# Minibinder design against an Ostreidae UPAR/Ly6 domain-containing protein

Target sequence: MVRDICSIAELAPHPPIHCQVCGDYDSNIPCDLASVYKGSFVACTEGAYCMNDVVHEQGNVKTFKRCVNETVCRNLWMSQTSDQDHCTNYGNVMVSGDYSCHYCCTTDRCNRGLIPDPSTYYIKA

Starting binder: QHHYIHFFGEEVSEEEFERMIRELEILIRIVQYFMNSGIWSLEEAQRLLRELQRELREFRRIRRQQQ

All structures and binding effects here are computed rather than measured, and may be mistaken.

## Step 1: M20→F, F34→Y

With M20→F and F34→Y, the modelled complex seems more tightly bound. In the binder's first helix, F20 keeps methionine's contacts with target Y37 and R112 and also reaches G113. Farther along, F34 only grazed the target, whereas Y34 hydrogen-bonds to target H56 and rests against G59. The broad ring and the added hydroxyl could both help, and both mutations are carried forward.

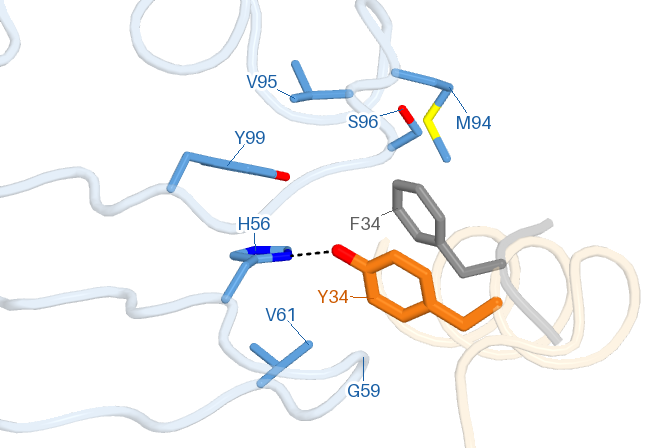
F34→Y near target H56 and G59, with the old side chain gray, the new one orange and target residues blue. Only one of the repeated predictions is pictured each time, with dashes for its possible hydrogen bonds; only those that persist from model to model count as bonds in the text.

## Step 2: L24→R, I30→Y

With L24→R and I30→Y, predicted binding comes out far weaker than for the best design so far. R24 stays against target Y37 and hydrogen-bonds to the L33 backbone, while Y30 adds hydrogen bonds to target Y99 and the V93 backbone. These gains do not explain the drop, though burying arginine's charge may be costly and binder E55 loses its salt bridge to target K38. Neither mutation is kept.

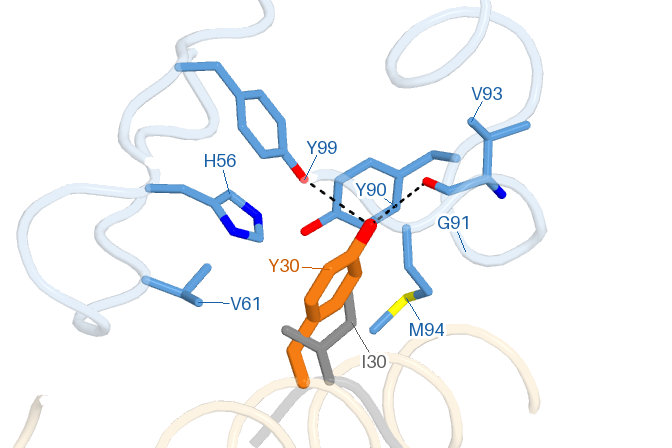
I30→Y among target H56, Y90, V93, M94 and Y99.

## Step 3: F20→S, L27→V, F59→Q

Grafting F20→S, L27→V and F59→Q onto the best design so far greatly loosens its predicted grip. S20 retains target Y37 but loses R112 and G113, and V27 only brushes target L114. In the binder's second helix, Q59 gives up the Y37 contact. The binder shifts, probably because so much hydrophobic surface is gone, and the set is dropped.

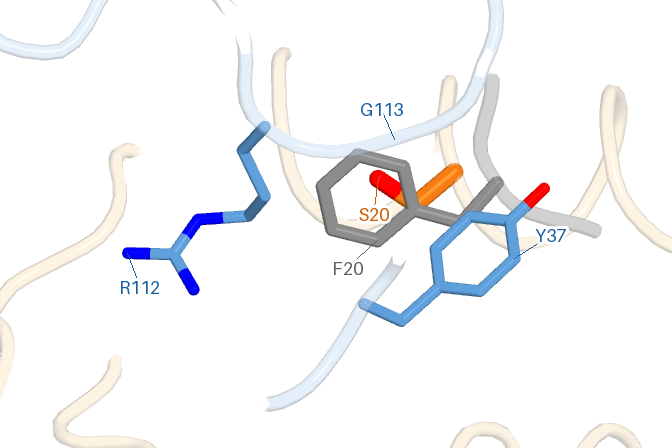
F20→S beside target Y37, R112 and G113.

## Step 4: F8→Y, E44→R, E51→Q

With F8→Y, E44→R and E51→Q, the modelled complex seems about as tightly bound. The binder's loop residue 8 leans on target K38 with either ring. R44 newly skims target Q58, and Q51 is as marginal to target L33 as glutamate was. Little changes at the interface, and none is adopted.

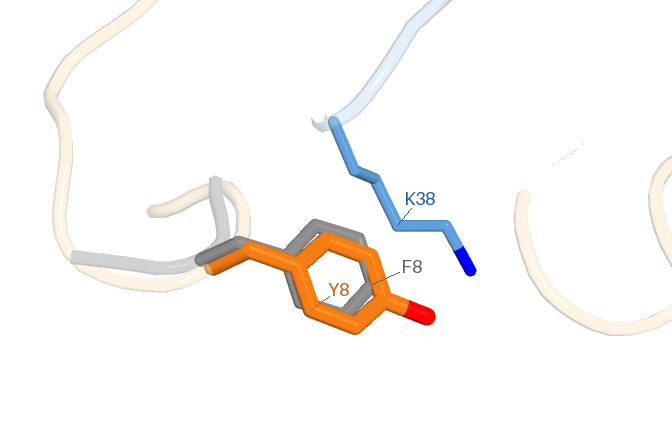
F8→Y next to target K38.

## Step 5: F7→W, E16→D, L24→V

With F7→W, E16→D and L24→V, predicted binding comes out weaker. W7, in the binder's first strand, and V24 both still meet target Y37, while the shorter D16 loses a faint contact with target R112. A poorer fit around Y37 is possible, but the contacts offer no clear cause. The set is discarded.

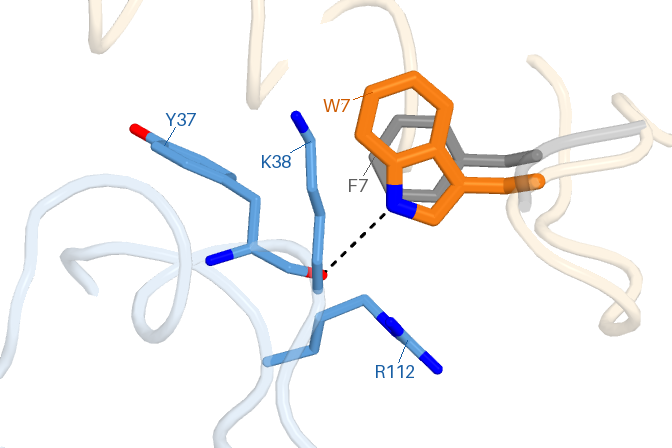
F7→W near target Y37, K38 and R112.

## Step 6: F7→Y, V12→F

Adding F7→Y and V12→F loosens the predicted grip. Y7 leaves target Y37 to hydrogen-bond with K38, and F12, in the second strand, turns a glancing contact with target R112 into a fuller one. The new contacts may not repay the lost aromatic pairing with Y37. Both are set aside.

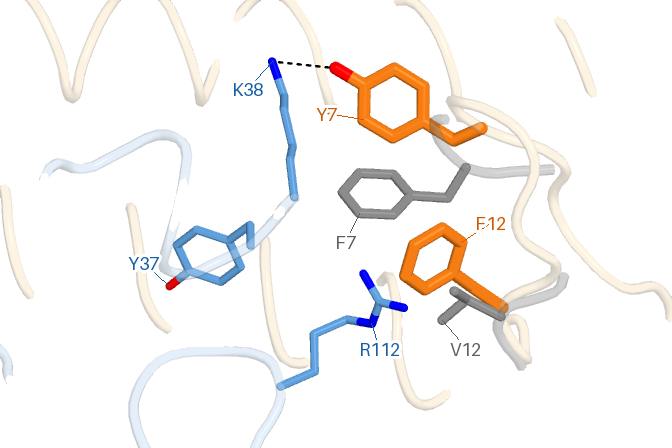
F7→Y and V12→F with target Y37, K38 and R112.

## Step 7: E23→D, L27→F, R29→K

With E23→D, L27→F and R29→K, the modelled complex seems much more loosely bound. D23 preserves glutamate's hydrogen bonds to target Y37 and the L114 and I115 backbone. F27 adds target V61 to its L114 contact, and K29, unlike arginine, hydrogen-bonds to target G91 and N92. The contacts alone leave the large loss unexplained; a shorter acid and a bulkier ring may strain the helix's fit. None is retained.

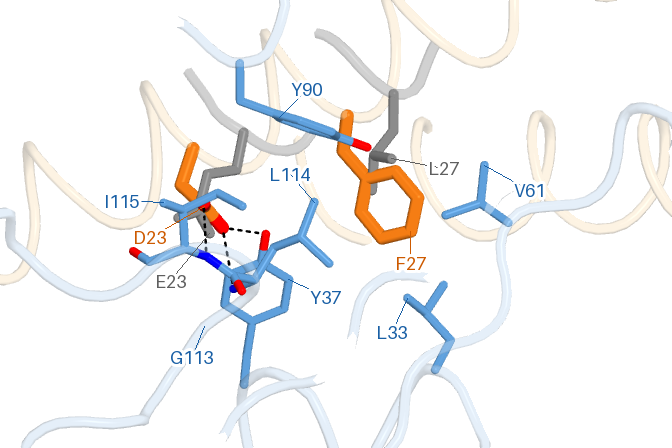
E23→D and L27→F near target Y37, V61, L114 and I115.

## Step 8: I30→S, Y34→T, L52→V

With I30→S, Y34→T and L52→V, predicted binding comes out far weaker. S30 loses target H56 and Y90, T34 trades the H56 hydrogen bond for one to the target G59 backbone, and V52 no longer reaches target L33. Shrinking all three side chains likely leaves the interface underfilled, and the binder shifts. The set is dropped.

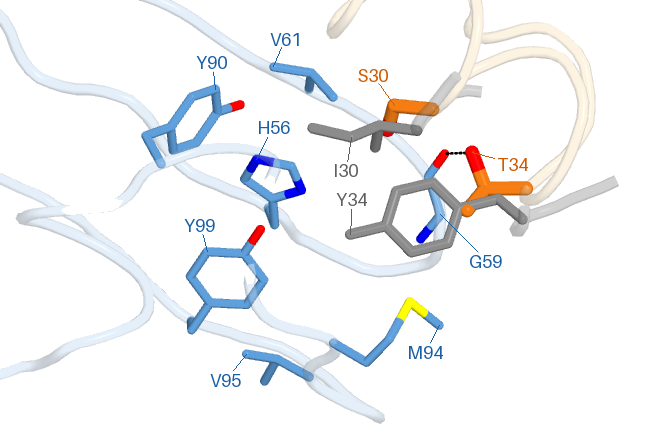
Y34→T and I30→S near target H56, G59, V61 and Y90.

## Step 9: F7→V, F20→V, L24→E

Introducing F7→V, F20→V and L24→E sharply loosens the predicted grip. All three positions originally meet target Y37. Now V7 loses it, E24 hardly reaches it, and V20 holds it but loses target R112 and G113. The binder moves, plausibly because the hydrophobic cover around Y37 is stripped back. These mutations are discarded.

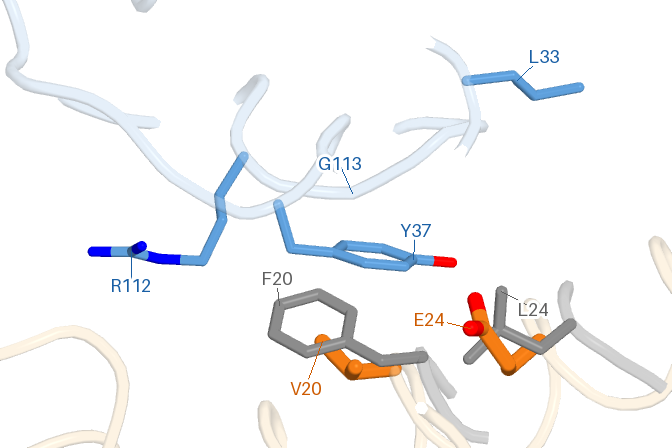
F20→V and L24→E beside target Y37, R112 and G113.

## Step 10: F20→H, E51→N, E58→V

With F20→H, E51→N and E58→V, the modelled complex seems more loosely bound. The smaller, more polar H20 keeps target Y37 and R112 but misses G113. V58 cannot form glutamate's salt bridge to target K38, and N51 remains peripheral. Either lost contact could matter, even though binder E16 regains a salt bridge to target R112. None is kept.

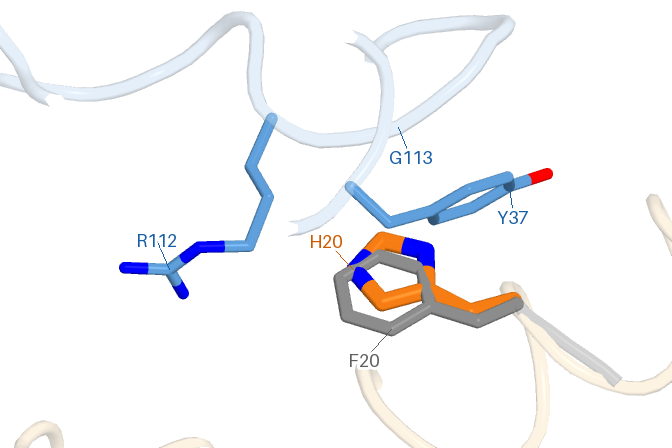
F20→H with target Y37, R112 and G113.

## Step 11: Y34→E, E51→D

With Y34→E and E51→D, predicted binding comes out weaker. E34 still hydrogen-bonds to target H56 but loses the ring's snug fit against H56 and G59, while D51 stays at the fringe of target L33. This suggests that a hydrogen bond alone does not replace tyrosine at position 34. The pair is dropped.

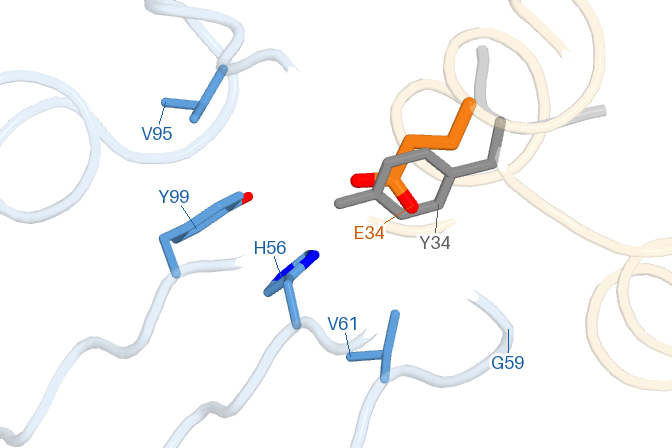
Y34→E near target H56 and G59.

## Step 12: F8→Y, A45→L, E55→L

Grafting F8→Y, A45→L and E55→L onto the best design so far improves its predicted grip. In the second helix, L55 gives up a salt bridge to target K38, keeps L33 and gains Y37, extending the hydrophobic cluster there. L45 just reaches target G59, and Y8 lies against K38 as phenylalanine did. L55 is a plausible contributor, but no variant isolates it. All three are carried forward.

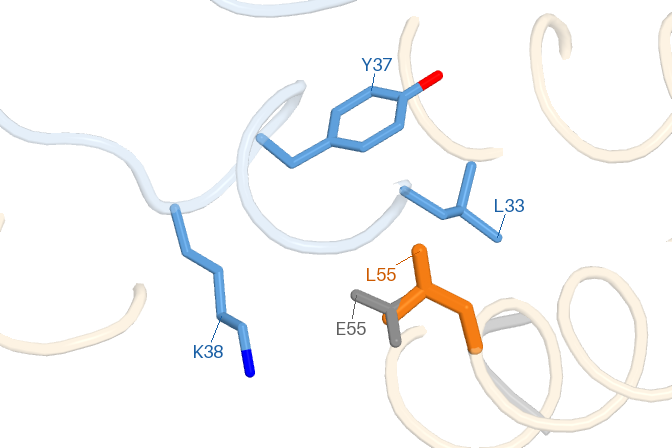
E55→L beside target L33, Y37 and K38.

## Step 13: E44→R, Q65→E

With E44→R and Q65→E, the modelled complex seems just as tightly bound. R44 makes new hydrogen bonds to the backbone of target Q58 and G59, while position 65 stays clear of the target. Such bonds at the rim may do little more than replace water. Neither mutation is adopted.

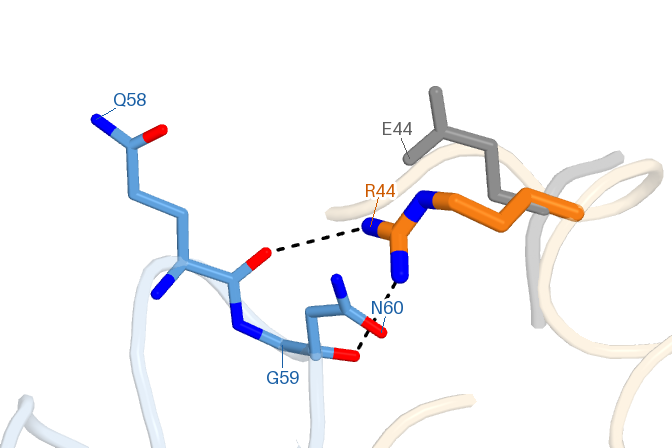
E44→R near target Q58, G59 and N60.

## Step 14: H2→N, M35→I, S37→Q

With H2→N, M35→I and S37→Q, predicted binding comes out about equal to that of the best design so far. None of the old residues holds a lasting contact with the target, and of the new ones only binder Q37 does, with target S96. These positions appear tolerant, and the set is not kept.

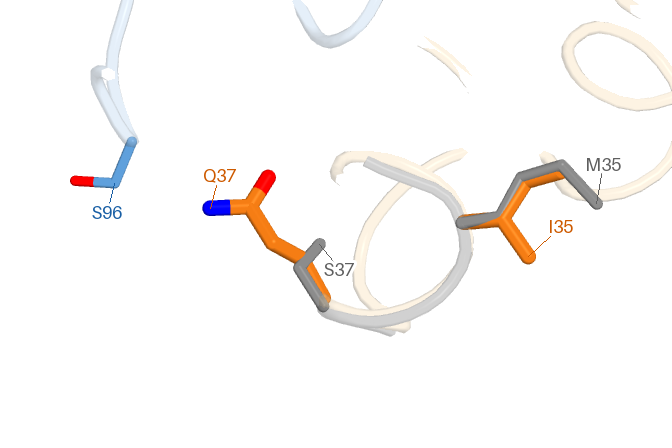
S37→Q and M35→I with target S96.

## Step 15: Y8→Q, I30→V

Adding Y8→Q and I30→V leaves the predicted grip essentially unchanged. Q8 still lies along target K38, so a ring seems unnecessary there. V30 keeps target M94 but loses H56 and Y90, suggesting that position 30 can take a slightly smaller hydrophobic residue. Neither is carried forward.

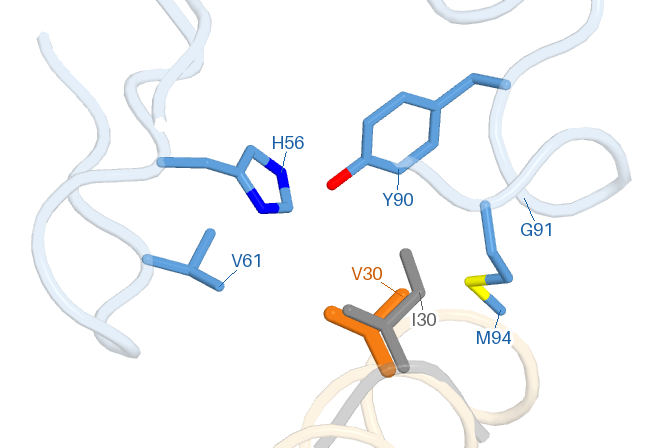
I30→V near target H56, Y90 and M94.

## Step 16: F7→D, F20→M, L55→V

With F7→D, F20→M and L55→V, the modelled complex seems more loosely bound. D7 swaps target Y37 for K38, M20 loses target G113, and V55 keeps target L33 but falls short of Y37. Thinner coverage of Y37 probably contributes, despite a restored salt bridge between binder E16 and target R112. The set is dropped.

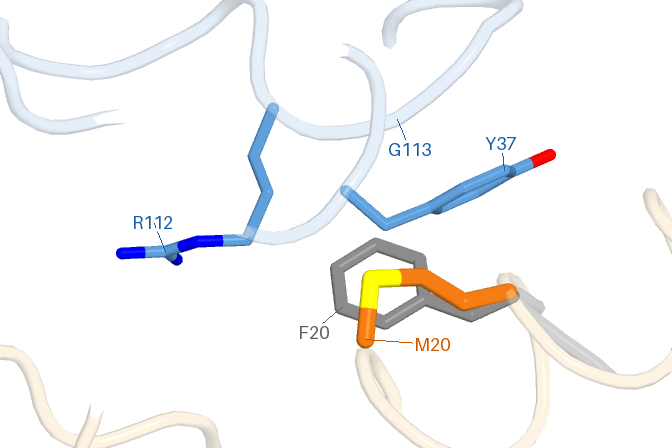
F20→M beside target Y37, R112 and G113.

## Final design

The best design overall comes from step 12 and carries F8→Y, M20→F, F34→Y, A45→L and E55→L. It is predicted to bind better than the starting binder, with a confidently modelled interface.

Final sequence: QHHYIHFYGEEVSEEEFERFIRELEILIRIVQYYMNSGIWSLEELQRLLRELQRLLREFRRIRRQQQ

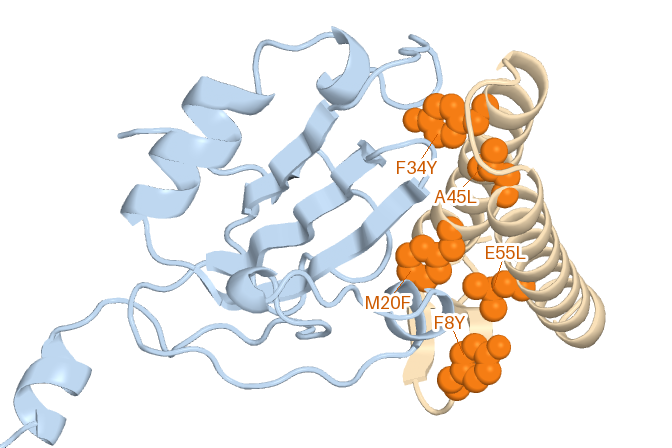
The final complex, with the target pale blue, the binder pale orange and side chains that differ from the start as orange spheres.

## What the target wants

The predictions favor a hydrophobic cover over target L33 and Y37, supplied by binder F7, F20, L24, L52, L55 and F59. Phenylalanine is preferred at 7 and 20: every step replacing either fares worse, though always alongside other mutations.

Along the first helix, they favor medium-sized aliphatic residues at 27 and 30, facing target L114, Y90 and M94, and tyrosine at 34 for both its ring and its hydrogen bond to target H56. The polar anchors are binder E23, bonded to target Y37 and the L114 and I115 backbone, and binder E10, paired with target R109 and R112. Binder positions 2, 8, 35, 37, 44 and 65 appear permissive.

The predictions argue against shrinking several hydrophobic contacts at once, placing a charge at 24, or putting bulky rings at 27 or 30, although each is tested only in combination. Extra hydrogen bonds do not by themselves bring stronger predicted binding.